# Mutations in a nanobody against a Listeria AraC family regulator

The target was an AraC family transcriptional regulator from Listeria, possibly a single domain of it.

Target sequence: MQRKVEEINRLVRDGRLWFDFDISSFNGHELEIIGGIDLSYFYEIEIKFSNVCFLSGYTSLHIDTSKDFLFAHKDSYETSRMNLPKVRDNSCVFEFKTDDIDDLPFIVMAEQIEYKYERVNL

Starting nanobody, numbered sequentially rather than by an antibody scheme: EVQLVESGGGLVQPGGSLTLSCAASGSLDGLRRLAWYRQAPGKKRELVAGINGSGKTAYMDSVKGRFTISRDNAKNSVYLQMNSLRAEDTAVYYCAAKGRHFPRIKYWGQGTLVTVSS

Here is the predicted structure of the unmutated complex.
């Protein structure tokens, strides 16, 4: 889980000056988001969260690629200090930091994170 | 509502230079993603260069080292300096902007034609 988060941060940030994410689908328990430098024409990464129990934030995410943007939190004391949701058993709180004016993060509480790195034309 | 108007296109010889300008009808401070796209005949529109709200820039590999994007917030303008032009750079060039909280490019200019020909 932590390794996948580190891999996503590297793939999104490496050699890039910006990156955006959109929600692709949500069926009440599985969330899929797509990411790229130009979502008008293609995406380069798809992230899937399984057994989602909490979701908040804007539906379009603008990423500051100068630093890590994706974090996984398992410690409820840590999330409480950061005004993030309290972690449930078998879950992580996944935080997407954005470069929006109001600094509102995108938050997913889920049991698993998976990703696929592949360019797909839209 | 923001309007984008491109200028500076024209006919130029290979190896030459052009500066494209894009004037915005509003403040650029609220626009987080500004970009130049191009569309050659028979091809899809492609991203050429972008600049974000913090002033960071990105370039497609085919133009890296030859093209420079910049912005001037005081003049509400975005520029594309094109050097060492090649025949394959011939295209209509579009200024584009992504609105705040929108997942797609929201504002497009009308385009300006650049022709690189001997």
């Amino acid at each position: 889980m932590q390794r996948k988060v580190e891999e996503i941060n590297r793939l999104v940030r490496d050699g890039r000056l910006w990156f955006d994410f959109d929600i692709s689908s949500f069926n009440g328990h599985e969330l899929e988001i797509i990411g790229g430098i130009d979502l008008s024409y293609f995406y380069e990464i798809e992230i899937k969260f399984s057994n989602v129990c909490f979701l908040s934030g804007y539906t379009s995410l603008h990423i500051d690629t100068s630093k890590d943007f994706l974090f996984a939190h398992k410690d409820s004391y840590e999330t409480s200090r950061m005004n993030l949701p309290k972690v449930r058993d078998n879950s992580c709180v996944f935080e997407f930091k954005t470069d929006d004016i109001d600094d509102l993060p995108f938050i997913v509480m889920a049991e698993q994170i998976e990703y696929k790195y592949e360019r797909v034309n839209l | 509502e923001v309007q984008l108007v491109e200028s500076g296109g024209g006919l130029v010889q290979p190896g030459g230079s052009l500066t494209l300008s894009c004037a915005a009808s509003g403040s650029l401070d609220g626009l987080r993603r500004l970009a130049w796209y191009r569309q050659a005949p028979g091809k899809k529109r492609e991203l050429v260069a972008g600049i974000n709200g913090s002033g960071k820039t990105a370039y497609m590999d085919s133009v890296k080292g030859r093209f420079t994007i910049s912005r001037d917030n005081a003049k509400n303008s975005v520029y594309l300096q094109m050097n060492s032009l090649r025949a394959e750079d011939t295209a209509v060039y579009y200024c584009a902007a992504k609105g705040r909280h929108f997942p797609r490019i929201k504002y497009w200019g009308q385009g300006t034609l650049v022709t690189v020909s001997s």

Every structure here was predicted, and every effect reflects a model's assessment of the interface rather than a measurement.

## N52G and F102M

Per the model, N52G in CDR2 with F102M in CDR3 probably did not alter affinity for the target. Neither this mutant nor the starting nanobody could be placed reliably on the target, so there were no contacts to compare. The starting design remained the current lead.

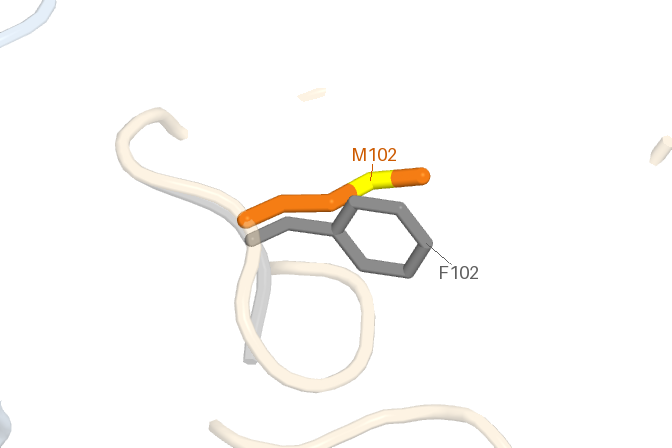
Close-up of F102M, with the old side chain gray and the new one orange; target residues, blue in close-ups, are too distant to appear here. In every panel, a dashed line is a polar contact in that particular model; a bond that most other predictions lack is treated as absent in the text.

## R100Y and F102L

For the CDR3 mutant carrying R100Y and F102L, predicted affinity stayed level with the current lead. The new Y100 rested against target I101, while L102 found no consistent partner. Neither mutation was kept.

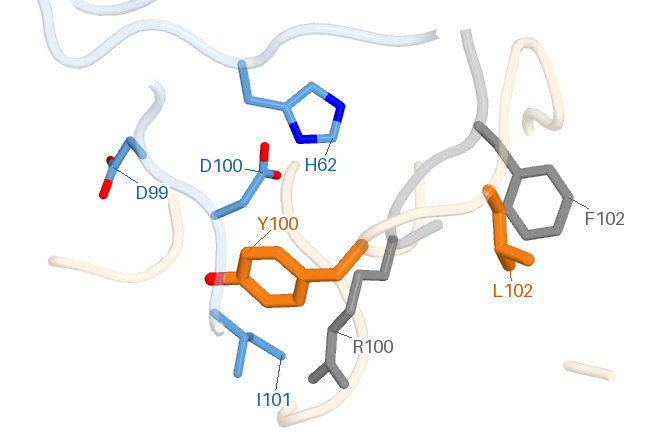
R100Y and F102L with target H62, D99, D100 and I101.

## A58Q

A58Q in CDR2 did not move predicted binding. The glutamine lay against target R16, L17 and W18, but these contacts brought no clear advantage over the starting design, which remained the lead.

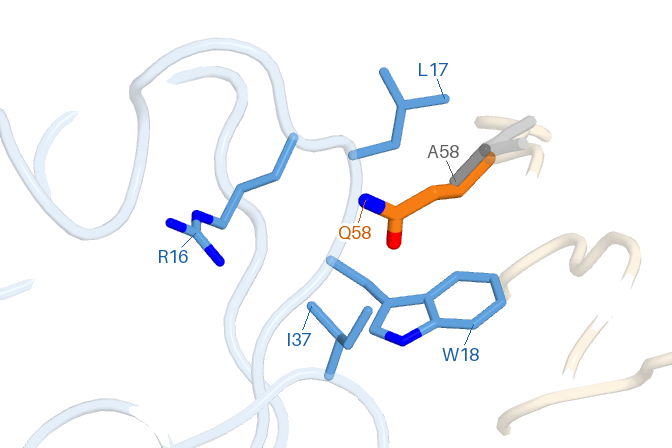
A58Q beside target R16, L17, W18 and I37.

## R32N and N52I

According to the model, R32N in CDR1 with N52I in CDR2 probably left affinity unchanged. The binding geometry was still unresolved, so the pair revealed little about either position and was dropped.

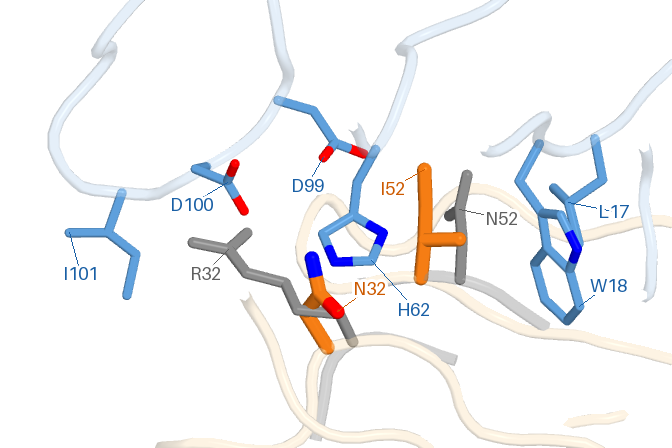
R32N and N52I with target residues including W18, H62 and D99.

## R32Y and T57G

With R32Y in CDR1 and T57G in CDR2, predicted affinity rose relative to the current lead. Where the starting design had no reliable placement, Y32 now packed against target H62 and hydrogen-bonded to target D99. G57 only grazed target L17.

Tyrosine offers both a ring and a hydroxyl, which may suit a histidine next to an acidic loop. Glycine could also have helped by freeing the CDR2 backbone, and the two effects were not separated. Both mutations were carried forward.

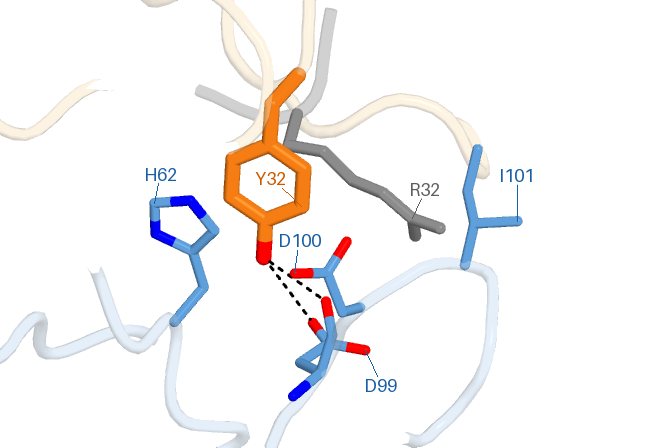
R32Y with target H62, D99, D100 and I101.

## A58Q on the R32Y/T57G background

A58Q was worth a second look, because on this lead it improved predicted binding. Alanine had packed against target L17 and W18. Glutamine packed against target R16 and W18 and hydrogen-bonded to the backbone of L17 and W18, plausibly because its amide can both donate and accept.

Elsewhere, binder R100 gained a salt bridge to target D100, and the binder H101 backbone bonded to target H62. Binder M60 and K98 lost their packing against target I37 and H62, respectively. A58Q joined the lead, and its earlier neutral result suggested that the benefit depended on R32Y, T57G or both.

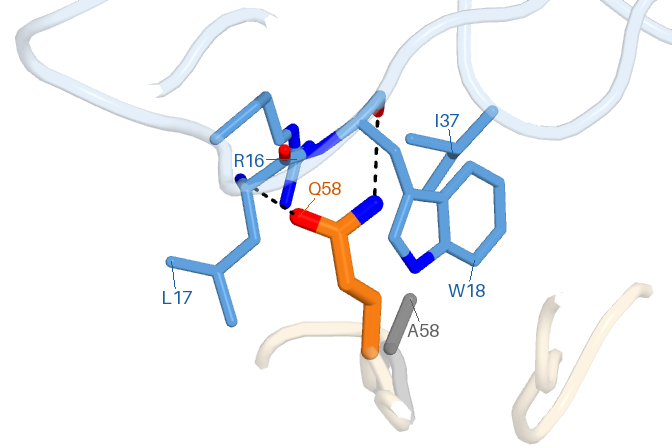
A58Q with target R16, L17, W18 and I37, the old binder overlaid on the new pose.

## Q58K

Per the model, Q58K probably lowered affinity. Lysine still packed against target W18 and bonded to the target L17 backbone, but the bond to the W18 backbone disappeared, as did the one between binder H101 and target H62. A lysine side chain can only donate hydrogen bonds, which may have made it an incomplete substitute for the amide. Q58 stayed.

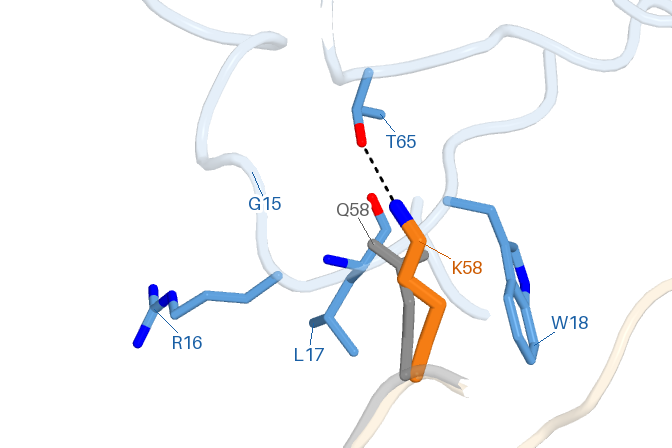
Q58K with target G15, R16, L17, W18 and T65, the old binder overlaid on the new pose.

## Y32H and N52Y

For the Y32H/N52Y mutant, predicted affinity fell below that of the current lead. Both positions kept their partners, target H62 for position 32 and target W18 for position 52. Binder R100 lost its salt bridge to target D100, although new contacts formed elsewhere with target Y41, H62 and D22. The decline could not be assigned to either mutation, and both were discarded.

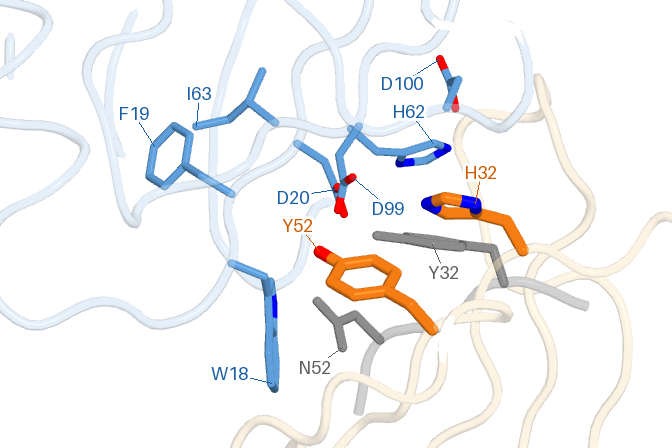
N52Y and Y32H with target residues including W18, D20, H62 and D100.

## Q58Y

Q58Y merited a look, because it impaired modelled binding. The ring packed against target L17 and W18 but made neither of glutamine's bonds to their backbone. Binder H101 also lost its backbone bond to target H62, while binder K98 regained packing there. Packing alone apparently could not replace the polar contacts at position 58, so the lead was unchanged.

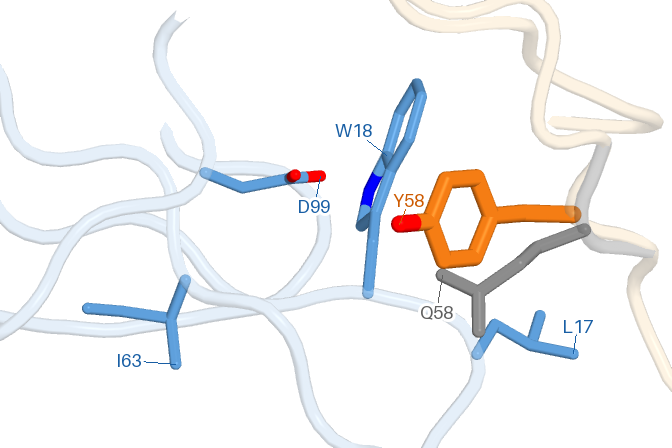
Q58Y with target L17, W18, I63 and D99, the old binder overlaid on the new pose.

## R33K and H101Y

The model indicated that R33K in CDR1 with H101Y in CDR3 probably did not alter affinity. Lysine preserved arginine's packing against target W18 and its salt bridge to target D20. Y101 still lay against target Y58 but lacked the histidine's hydrogen bonds to target S60, H62 and D100. New contacts from binder P103 and R104 to target D22 may have offset that loss. The pair was not adopted.

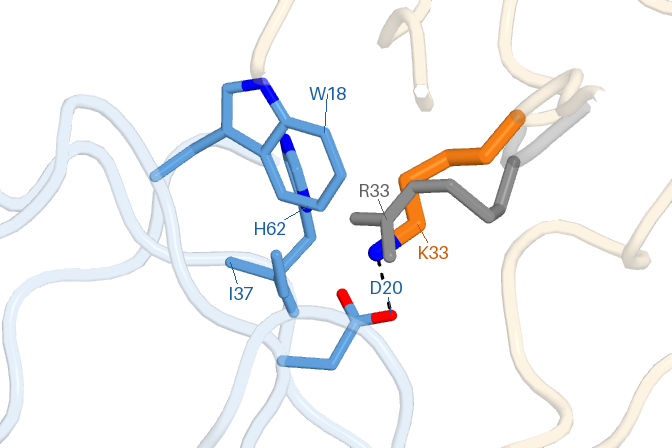
R33K with target W18, D20, I37 and H62.

## Q58Y and I105V

For the mutant combining Q58Y with I105V in CDR3, computed affinity fell. The tyrosine sat against target I37 this time, again without bonds to the target L17 and W18 backbone, and binder H101 again lost its bond to target H62. Position 105 only brushed target S40 with either side chain, and binder R104 gained a salt bridge to target D22. Given its result alone, Q58Y was the likelier cause. Neither mutation was kept.

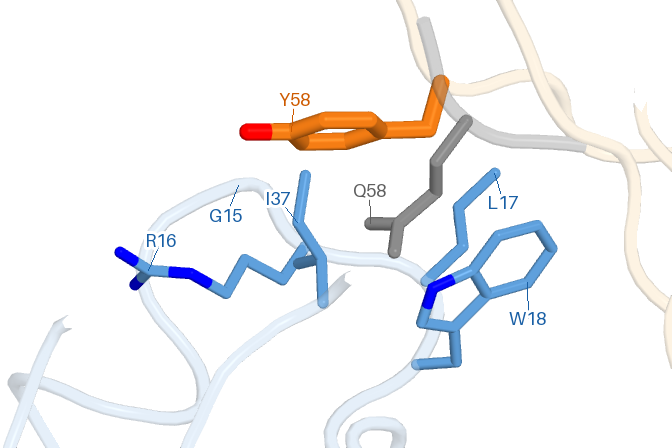
Q58Y with target G15, R16, L17, W18 and I37.

## F102E

F102E in CDR3 was worth a look, because it improved predicted binding. Both residues bonded to target S60 through their own backbone, so direct contacts did not explain the gain.

Nearby, binder R104 gained packing against target S40 and a salt bridge to target D22, though that bridge had also appeared in mutants that did not improve. Glutamate may simply have suited a position where the phenyl ring had no target surface to cover. F102E was carried forward.

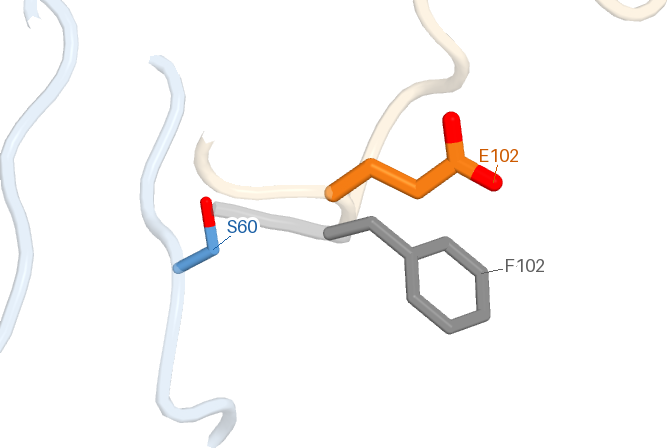
F102E beside target S60.

## N52S and H101Y

Per the model, N52S with H101Y probably lowered affinity. The shorter serine scarcely reached target W18, where asparagine had packed. Y101 stayed against target Y58 but lost the backbone bond to target H62.

Binder K56 and Q58 also lost hydrogen bonds to target W18, and Q58 stopped packing against target L17. This suggested a looser CDR2 that a new bond from binder R100 to target D99 did not make up for. The pair was set aside with its effects unseparated.

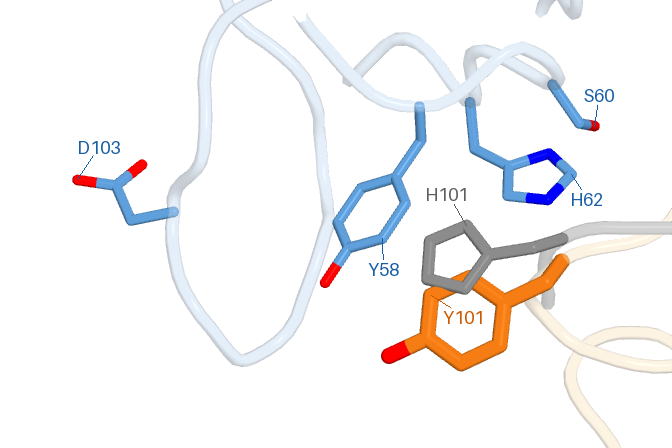
H101Y with target Y58, S60, H62 and D103.

## K56I and G57P

For the CDR2 mutant K56I/G57P, predicted affinity rose over the current lead. Isoleucine kept lysine's packing against target L17 and the backbone bond to target W18, and added packing against W18. Proline made only glancing contact with those two residues. Binder R33 also gained a bond to the backbone of target I37.

A branched hydrophobic side chain plausibly suited this leucine and tryptophan patch, and proline may have stiffened the loop, but neither mutation was tested alone. Both entered the lead.

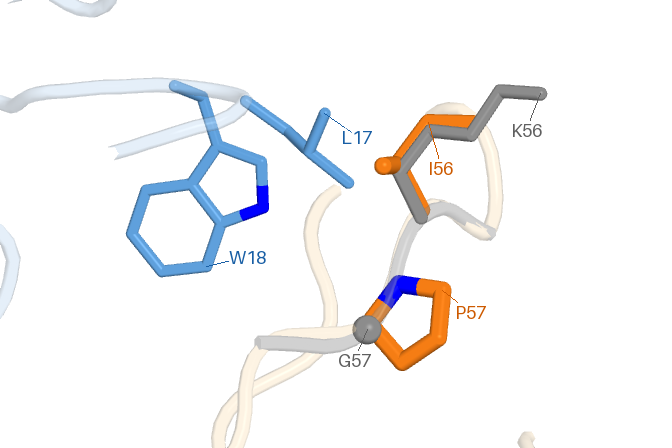
K56I and G57P beside target L17 and W18.

## R33K and R104S

R33K with R104S in CDR3 impaired predicted binding. K33 retained the contacts with target W18 and I37 but this time lost the salt bridge to target D20. S104 barely reached target S40, where arginine had packed, and binder R45 lost its hydrogen bond to target Y41.

Since R33K had been tolerated in another pairing, lysine was not clearly at fault. Removing the positive charge at position 104, near an acidic surface, may also have mattered. Both arginines stayed.

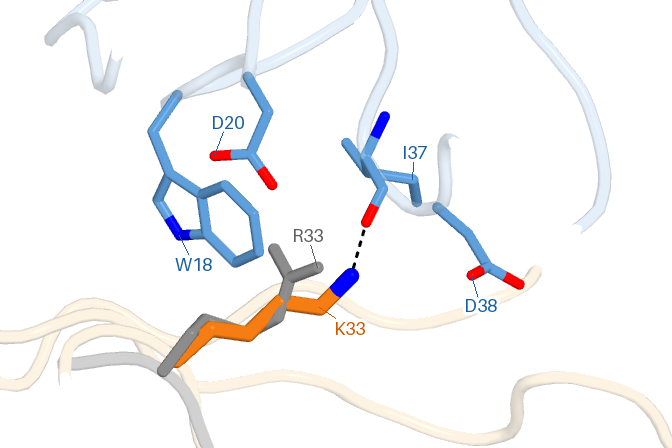
R33K with target W18, D20, I37 and D38.

## P103V

According to the model, P103V in CDR3 probably left affinity unchanged. Valine kept proline's packing against target D22 and also reached target S60. Binder R100 and R104 gained contacts while binder R33, N52 and M60 lost some, which looked like an even trade. P103 was retained.

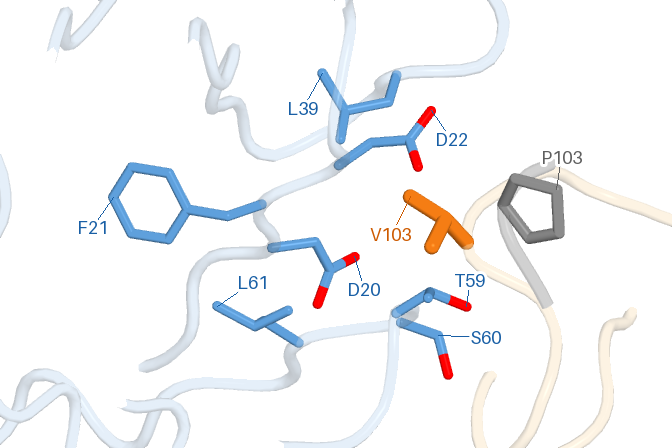
P103V with target residues including D20, D22, L39 and S60.

## N52S

For N52S alone, predicted affinity stayed level with the current lead. Asparagine had packed against target W18 and H62 and hydrogen-bonded to H62, whereas serine only skimmed W18. Other contacts came and went around target I37, and binder Y32 gained a bond to the target D99 backbone. The asparagine's contacts therefore seemed dispensable in this background, but the mutation was not adopted.

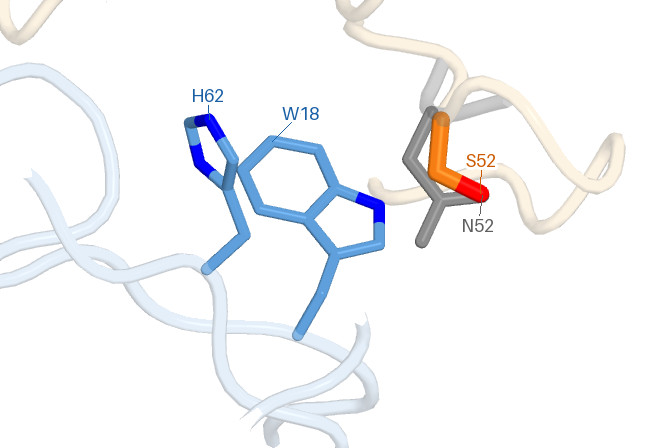
N52S beside target W18 and H62.

## N52D

N52D deserved a look, because it impaired modelled binding. Aspartate lost asparagine's contacts with target W18 and H62 and placed a negative charge near target D99. Contacts around target I37 and Y41 also shifted. Aspartate is about the size of asparagine, and neutral serine had given up much the same contacts without penalty, so charge repulsion was the likeliest explanation. N52 stayed.

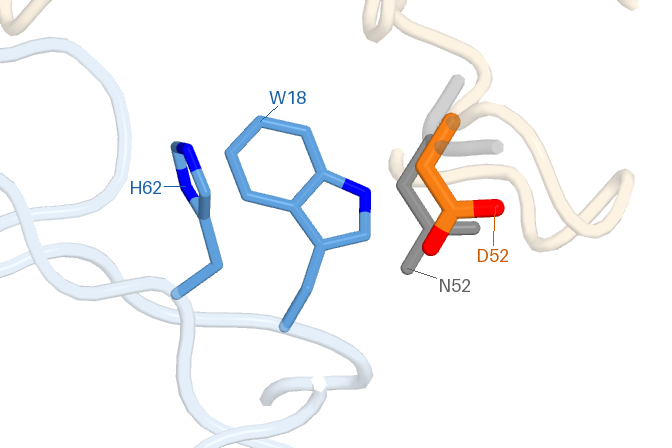
N52D beside target W18 and H62.

## The design with R32Y, K56I, T57P, A58Q and F102E

The best design was the lead established by K56I and G57P, with position 57 having passed from threonine through glycine to proline. Its predicted binding was far better than that of the starting nanobody, and its interface was modelled with moderate confidence.

Final sequence: EVQLVESGGGLVQPGGSLTLSCAASGSLDGLYRLAWYRQAPGKKRELVAGINGSGIPQYMDSVKGRFTISRDNAKNSVYLQMNSLRAEDTAVYYCAAKGRHEPRIKYWGQGTLVTVSS

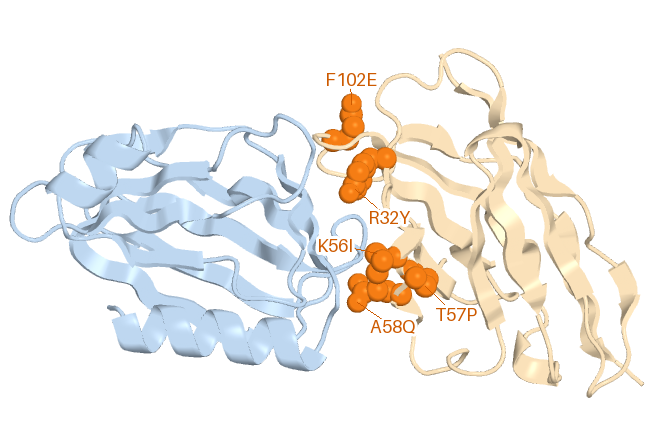
The whole final complex, with the target pale blue, the binder pale orange and side chains that differ from the start as orange spheres.

## What the predictions favored against this target

At target R16, L17 and W18, the predictions favored a CDR2 that combined packing with hydrogen bonds to the target backbone. Glutamine at binder position 58 had the clearest support, while hydrophobic I56 and rigid P57 were favored as a pair.

The target's acidic residues were met by basic or polar side chains. Binder R33 and K98 formed salt bridges with target D20, and binder R100 with target D100. Binder H101 bonded to target D103 while lying against target Y58. Aromatic Y32 of the binder covered target H62, and glutamate was preferred to phenylalanine at binder position 102, where the contact had been through the backbone. Binder framework residues Y37, R45, L47, M60 and W108 met target I37, D38, Y41 and F42, but were never varied.

The predictions argued against lysine or tyrosine at binder position 58, and against a negative charge at position 52, close to target D99. They also disfavored Y32H/N52Y, N52S/H101Y and R33K/R104S, though only as pairs.